A histidine sits in a loop of the target, with a glycine and an aspartate just before it and an arginine just after, so that opposite charges flank its ring. The target is an IrrE N-terminal-like domain-containing protein from Planctomycetota, possibly just one domain of it, and the binder is an antibody Fv. All structures and outcomes here come from prediction, and none has been measured.

Target: MTTSTSDEFATYLHPFRQLPNLQKRVLFVLKALPPDVQQDFLGDHRFRVELDNYEPGKGWTLFMPTPGPDGGGSRCVVLKPKLDAASEAFAQYVIAHEFAHAFLRNGGWGEITDVEEAADALAATWGFCRPVA

Starting binder: VH: DVQLQESGPSLVKPSQTLSLTCSVTGDSISSLFSSWIRKFPGNRLEYMGYVSSSGNTYYNPSLKSRISITRDTSKNQYYLDLNSVTTEDTATYYCANRYLDYWGQGTLVTVSA VL: DIVLTQSPATLSVTPGNSVSLSCRASQSIKDYLHWYQQKSHESPRLLIKYADERESGIPSRFSGSGSGTDFTLSINSVETEDFGMYFCQQSRDVPYTFGGGTKLEIK

The two are predicted to dock like this:
């Protein structure tokens, strides 16, 4: 009996079982992450990928809970259902950008007041650049 | 076939450190995460904490000042240290993977003078 | 911590009959509720994940339902190998917590 790589990510795909485009894109981004990033997420149960829309009308994602100064708290990424209807490239960029935030907030980092540019840069190194209009 | 097996002493004296090893064997999973769970007499289960393959830890706040979970990737082993034990730490200790779908067989540790 | 309350503490059943086991969470855990079986001198065995997803190799007579705070494990036509302890466990928030268990025993 073999354990497949897609079985490793099953817990992250569970919320998207009713949204096949978004589910496929979440899986694609997860598989494209460098192995050390994949293992960081797989080994940290604070990392979750969720589907929710408790604040309708706001962007494509919902704010992650802020982790504490000691690196505790949540690494949750919350995607809105409307992202299922977005283009493939845009959806994958959004997902990778949020995963970059989750990765960068894994404890111990020094004083960085705005990490949006860092998240974009990291997502770009993973192959997910902001789409050109 | 992934197998997890706990090992260590079955008897520990109060105030000492309880030290257990989780050994991982198998040919299908190259990195397992170690969670530690204990079952007290009376069937109460407590999640103790984990260490990730990247070295990140989480400890149950009820144990945070006493618990340390570490790993040795060259040996495929994970370690639980619980300091300053009392008789209330008598339990069966299990290691398990991240999703708690693979459990070791458990090892009973008795804390007694 | 999220408290999981299982009821009843003990269920006596004649093989062939059906039973339902209850797990109630102290706050919403969406569908992040999992069910385990533990027989004497064995490790816990995962039966149901995410409230209603049967784990591979688990007989179809086991099923789960619920969301939010109220969850049920159902065993249709109980067999003699089903007797033992049943625990629910939540993975919504750390620390993960377990219910106190339901003992399923022969009537």
């Amino acid at each position: 009996m073999t354990t497949s790589t897609s079985d490793e990510f099953a817990t992250y795909l569970h919320p998207f079982r009713q949204l096949p485009n978004l589910q496929k894109r979440v899986l694609f981004v997860l598989k494209a992450l460098p192995p050390d990033v994949q293992q960081d997420f797989l080994g940290d149960h604070r990392f979750r990928v969720e589907l929710d829309n408790y604040e309708p009308g706001k962007g494509w994602t919902l704010f992650m809970p802020t982790p504490g100064p000691d690196g505790g708290g949540s690494r949750c990424v919350v995607l809105k259902p409307k992202l299922d209807a977005a283009s493939e490239a845009f959806a994958q960029y959004v997902i990778a950008h949020e995963f970059a935030h989750a990765f960068l907030r894994n404890g111990g980092w020094g004083e960085i007041t705005d990490v949006e540019e860092a998240a974009d840069a990291l997502a770009a190194t993973w192959g997910f650049c902001r789409p050109v209009a | 076939d992934v197998q997890l097996q706990e090992s260590g002493p079955s008897l520990v004296k109060p105030s000492q450190t309880l030290s257990l090893t989780c050994s991982v064997t198998g040919d299908s999973i190259s990195s397992l995460f170690s969670s530690w769970i204990r079952k007290f007499p009376g069937n109460r289960l407590e999640y103790m904490g984990y260490v990730s393959s990247s070295g990140n830890t989480y400890y149950n706040p009820s144990l945070k000042s006493r618990i340390s979970i570490t790993r040795d990737t060259s040996k495929n082993q994970y370690y639980l240290d619980l300091n300053s034990v009392t008789t209330e730490d008598t339990a069966t200790y299990y290691c398990a993977n991240r999703y708690l779908d693979y459990w070791g067989q458990g090892t009973l540790v008795t804390v007694s003078a | 911590d999220i408290v999981l309350t299982q009821s009843p503490a003990t269920l006596s059943v004649t093989p062939g009959n059906s039973v339902s086991l209850s797990c109630r969470a102290s706050q919403s855990i969406k569908d992040y509720l999992h069910w385990y079986q533990q027989k004497s001198h064995e490790s816990p065995r995962l039966l149901i994940k995410y409230a209603d997803e049967r784990e591979s190799g688990i007989p179809s007579r086991f099923s789960g339902s619920g969301s939010g705070t109220d969850f049920t494990l159902s065993i249709n036509s109980v067999e003699t190998e089903d007797f033992g302890m049943y625990f629910c466990q939540q993975s919504r928030d750390v620390p993960y917590t377990f219910g106190g268990g339901t003992k399923l025993e022969i009537k």

H: and L: mark the heavy and light chains, each numbered sequentially; residues without a prefix are the target's. Each step mutates the reference, the best design so far. The starting binder has no reliable predicted pose.

## Step 1

Q: What happens when H:Y50F (CDR-H2), L:Y50F (CDR-L2) and L:Y96L (CDR-L3) replace three tyrosines?

A: The variant scores below the reference and is dropped. Each mutation removes a hydroxyl, but neither design docks reliably, so contacts cannot explain the result.

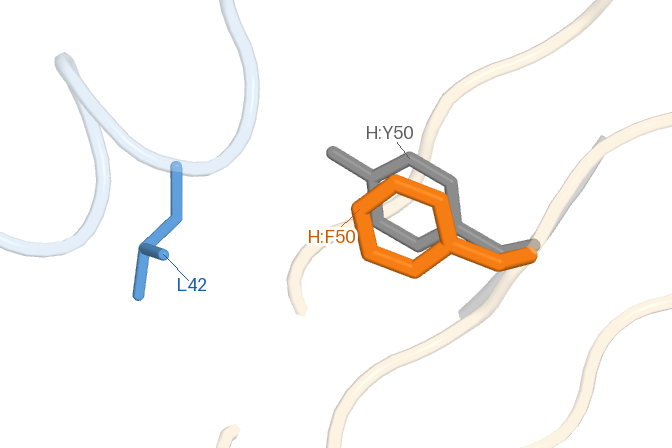
H:Y50F near Leu42, with the old binder laid onto the new pose, the old side chain gray, the new one orange and target residues blue. In every panel, a dashed line is a polar contact in that particular model; a bond that most other predictions lack is treated as absent in the text.

## Step 2

Q: What about H:S54V and H:Y58I in CDR-H2, with L:R92K in CDR-L3?

A: The predicted effect is negative. Two polar groups give way to branched hydrocarbons while the positive charge stays. The pose remains uncertain, leaving the cause unknown.

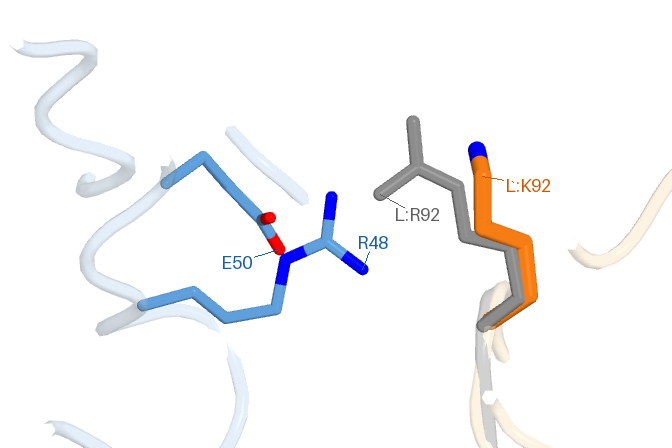
L:R92K with Arg48 and Glu50.

## Step 3

Q: How do H:S31Y, H:S54G and H:R98Y, one in each heavy-chain CDR, fare?

A: This is a poorer predicted binder, again without a trustworthy pose to interpret. The starting design remains the reference.

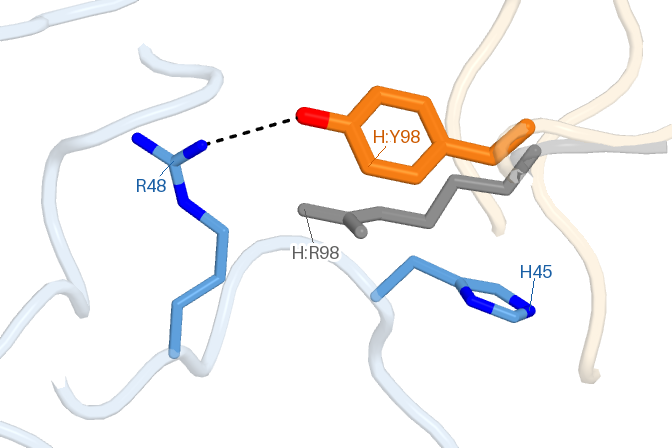
H:R98Y with His45 and Arg48, the old binder laid onto the new pose.

## Step 4

Q: What does H:F33K do alone in CDR-H1?

A: It scores above the reference and is kept. A credible pose emerges, in which H:Lys33 just grazes Leu42. So light a contact explains little, though a flexible, charged side chain may suit this spot better than a ring.

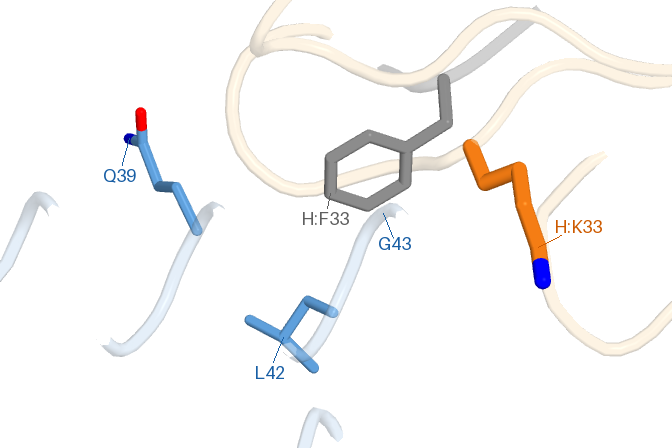
H:F33K with Gln39, Leu42 and Gly43.

## Step 5

Q: What follows from H:S52A and H:N56R in CDR-H2?

A: The predicted effect is positive, and both are carried forward. H:Ala52 rests against Gly43, as the serine did. H:Asn56 only brushed Asp40, Gly43 and Asp44, whereas H:Arg56 lies against Asp44 and forms a salt bridge with it. That pairing probably outweighs the nearby positive charge of Arg46, although neither mutation is tested alone.

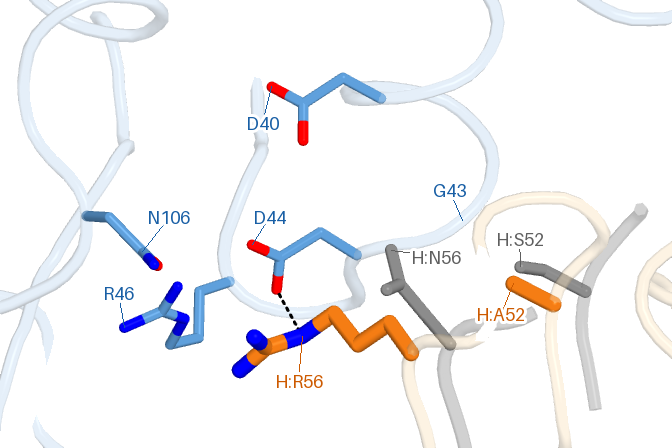
H:N56R and H:S52A with Asp40, Gly43, Asp44, Arg46 and Asn106.

## Step 6

Q: With this reference, what do H:Y50F, H:Y102F (CDR-H3) and L:Y32L (CDR-L1) do?

A: The variant scores far below it, and the pose becomes unreliable. H:Tyr50 had packed against His45 and hydrogen-bonded to it and to the backbone of Gly43 and His45. L:Tyr32 had hydrogen-bonded to Glu50, while H:Tyr102 had no lasting contact. Phenylalanine and leucine cannot supply those side-chain bonds, a likely cause of the drop.

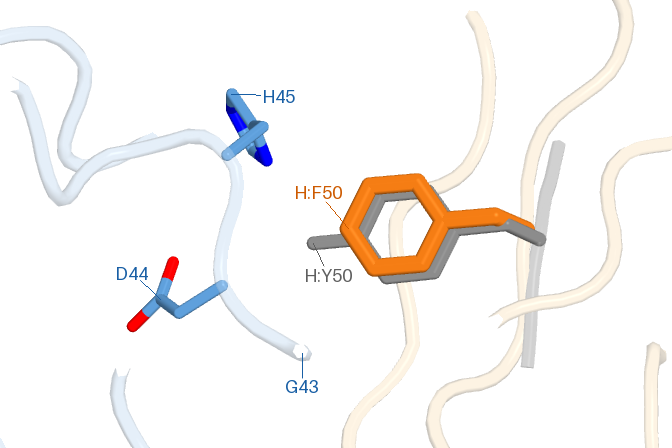
H:Y50F with Gly43, Asp44 and His45.

## Step 7

Q: How does the design respond to H:R98N in CDR-H3 and L:Y50L in CDR-L2?

A: It becomes a poorer predicted binder. H:Arg98 had lain against Leu42, hydrogen-bonding to its backbone and to Tyr12; the shorter asparagine merely skims Leu42. L:Leu50 still meets His14 but lacks the tyrosine's bond to Thr11, and L:Asp31 stops packing on His14. Either mutation could be responsible.

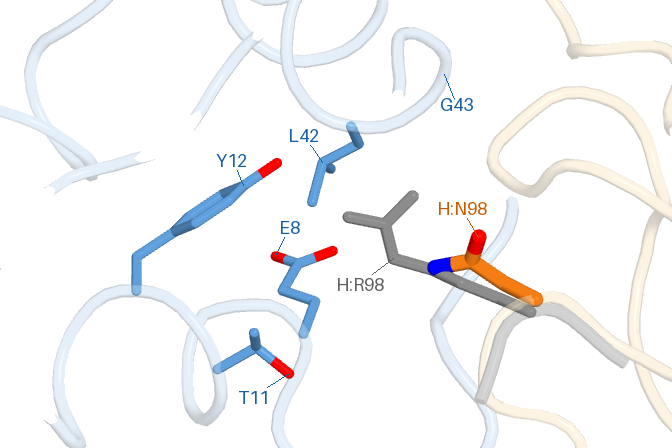
H:R98N with Glu8, Thr11, Tyr12, Leu42 and Gly43.

## Step 8

Q: What comes of H:L32T and H:K33R in CDR-H1, plus H:Y99N in CDR-H3?

A: The variant scores above the reference and replaces it. H:Thr32 settles against Glu8, where leucine had no stable contact, and H:Arg33 packs on Gly43, which lysine only grazed.

H:Asn99 gives up the tyrosine's packing on Glu8 and Thr11 and its bond to the Glu8 backbone. H:Arg98 now packs on Glu8 and bonds to Thr11, while L:Tyr50 loses its Thr11 bond. Removing the ring may make room for the arginine, but the credit cannot be divided.

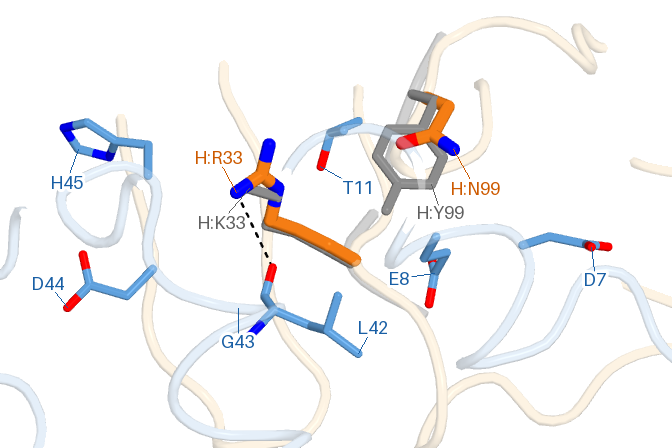
H:Y99N and H:K33R with Asp7, Glu8, Thr11, Leu42, Gly43, Asp44 and His45.

## Step 9

Q: What if H:R56E and H:R98L replace two arginines?

A: The predicted effect is strongly negative. H:Glu56 trades the Asp44 salt bridge and a hydrogen bond to Asn106 for likely repulsion from Asp40 and Asp44. H:Leu98 cannot bond to Thr11, Tyr12 or the Leu42 backbone and hardly reaches Glu8. Both losses plausibly outweigh the new packing of H:Tyr50 on Gly43.

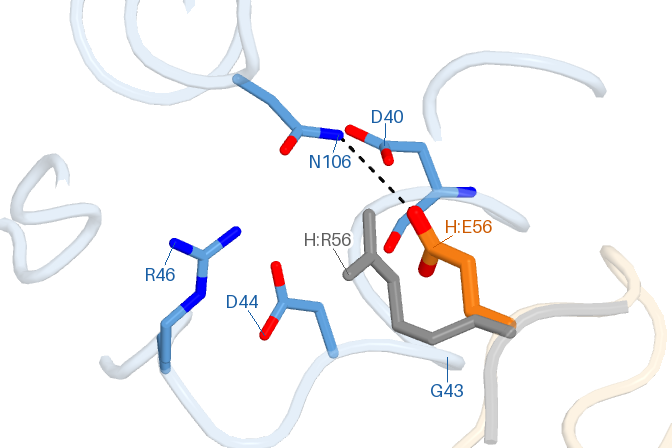
H:R56E with Asp40, Gly43, Asp44, Arg46 and Asn106.

## Step 10

Q: And threonines in both CDR-H1 and CDR-H3, through H:R33T and H:R98T?

A: This design scores below the reference. Neither threonine keeps a steady contact, probably for lack of reach. The pose shifts: H:Tyr50 trades its hold on His45 for packing on Gly43, H:Ser53 bonds to Glu8, and H:Ser54 meets Gln39.

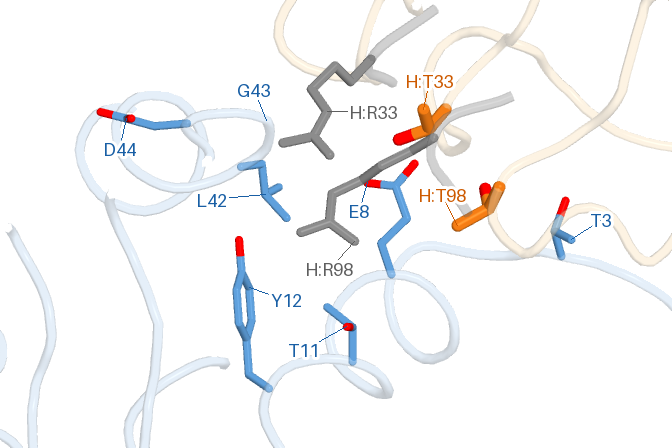
H:R98T and H:R33T with Thr3, Glu8, Thr11, Tyr12, Leu42, Gly43 and Asp44.

## Step 11

Q: Where do H:D27Q (CDR-H1), H:R98Q and L:S91W (CDR-L3) lead?

A: They give a poorer predicted binder. H:Gln27 loses the aspartate's faint contact with Thr2 and Thr3. L:Trp91 packs on Thr11, where serine had brushed Arg48. H:Gln98 only grazes Glu8 and Leu42, suggesting that a polar amide cannot stand in for arginine's longer reach and charged hydrogen-bond donors.

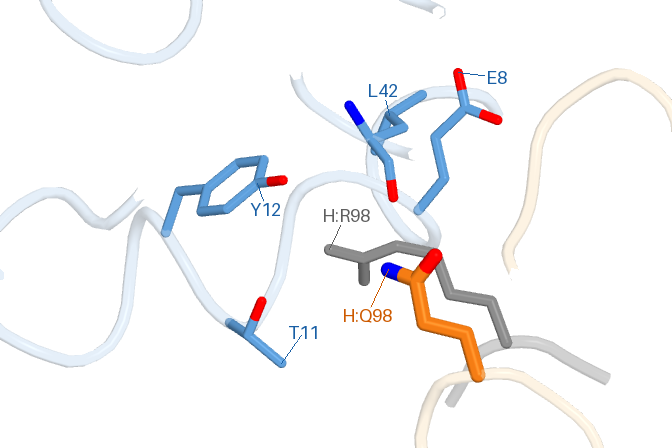
H:R98Q with Glu8, Thr11, Tyr12 and Leu42.

## Step 12

Q: What is the effect of H:S34L in CDR-H1 with L:R92T in CDR-L3?

A: The result is a better predicted binder and the new reference. L:Arg92 had bonded to Arg48 through its backbone, but also brought like charges together. L:Thr92 touches Arg48 only lightly, presumably easing repulsion. Position H:34 has no steady target contact either way, yet H:Thr32 gains a backbone bond to Glu8 and packing on Leu42, so the leucine may help indirectly.

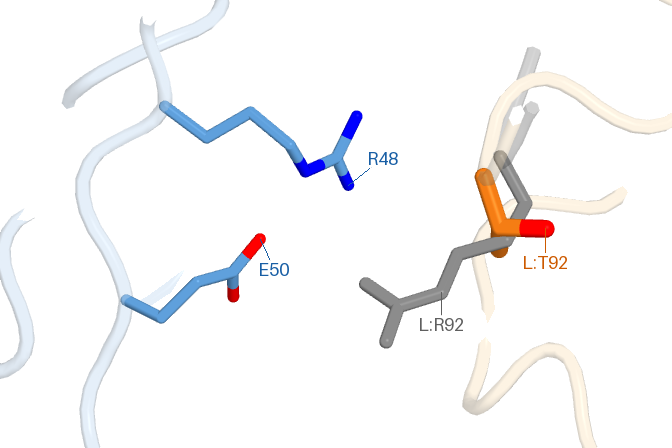
L:R92T with Arg48 and Glu50.

## Step 13

Q: How do H:A52V and H:Y58R in CDR-H2 compare?

A: They score far below the reference. H:Val52 still packs on Gly43 and H:Arg58 on His45, but the new charge sits near Arg46. H:Arg56 switches its salt bridge from Asp44 to Asp40, and H:Thr32 loses its backbone bond to Glu8, despite new light-chain packing on Arg48 and His14. Repulsion or valine's added bulk may be displacing the loop.

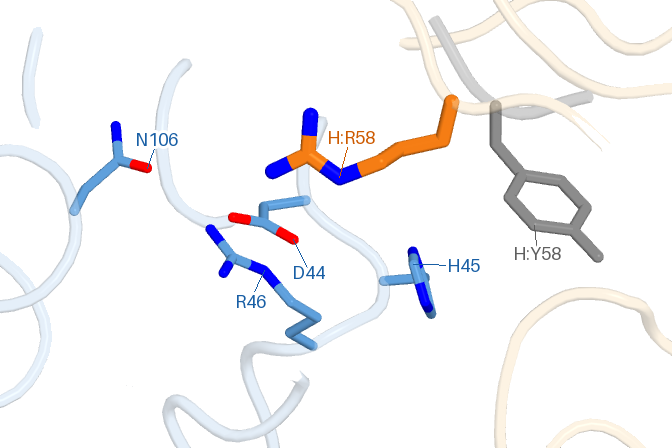
H:Y58R with Asp44, His45, Arg46 and Asn106.

## Step 14

Q: What does H:R33Y do on its own?

A: The predicted effect is negative, and the arginine stays. In the reference, H:Arg33 bonds to the Leu42 backbone and packs on Gly43 and His45; tyrosine keeps only Gly43. L:Tyr50 regains its Thr11 bond, but H:Thr32 loses its bonds to Glu8 and H:Val2 its packing on Met1. As with the original phenylalanine, a ring seems less suitable here than a long basic side chain.

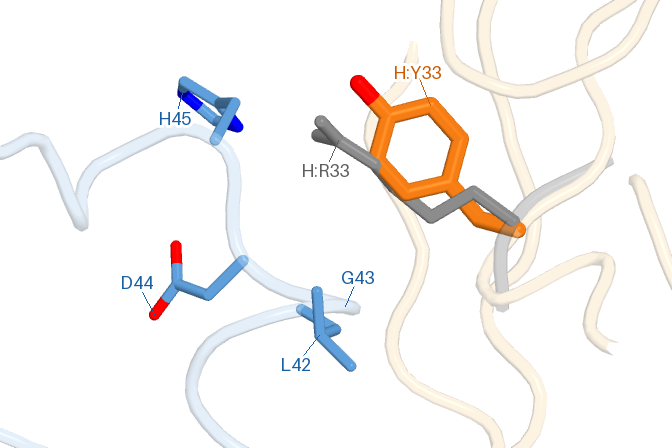
H:R33Y with Leu42, Gly43, Asp44 and His45.

## What this target wants

The best design comes from step 12. It scores far above the start, has a confidently predicted interface, and carries H:L32T, H:F33R, H:S34L, H:S52A, H:N56R, H:Y99N and L:R92T.

Final binder: VH: DVQLQESGPSLVKPSQTLSLTCSVTGDSISSTRLSWIRKFPGNRLEYMGYVASSGRTYYNPSLKSRISITRDTSKNQYYLDLNSVTTEDTATYYCANRNLDYWGQGTLVTVSA VL: DIVLTQSPATLSVTPGNSVSLSCRASQSIKDYLHWYQQKSHESPRLLIKYADERESGIPSRFSGSGSGTDFTLSINSVETEDFGMYFCQQSTDVPYTFGGGTKLEIK

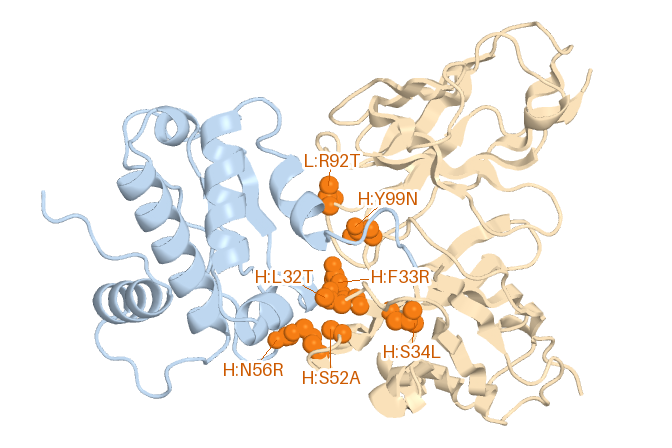
The whole final complex, with the target pale blue, the binder pale orange and side chains that differ from the start as orange spheres.

The predictions favor arginine at H:33 and H:98, long enough to reach the Leu42 backbone and, from H:98, Thr11 and Tyr12. They also favor arginine at H:56 opposite Asp44, tyrosines at H:50 and H:58 against His45, a small residue at H:52 beside Gly43, and threonine at H:32 for Glu8. In the modelled light chain, L:Lys30 and L:Tyr32 engage Glu50, L:Asp31 pairs with Arg17, and L:Asp31, L:Tyr50 and L:Glu53 meet His14.

The predictions disfavor rings at H:33, shorter side chains at H:98, an acid at H:56, loss of the bonding hydroxyls at H:50 and L:32, and positive charge at H:58 or L:92, near Arg46 and Arg48. Only H:33 is tested alone, so the other preferences are inferred from combined mutations and modelled contacts.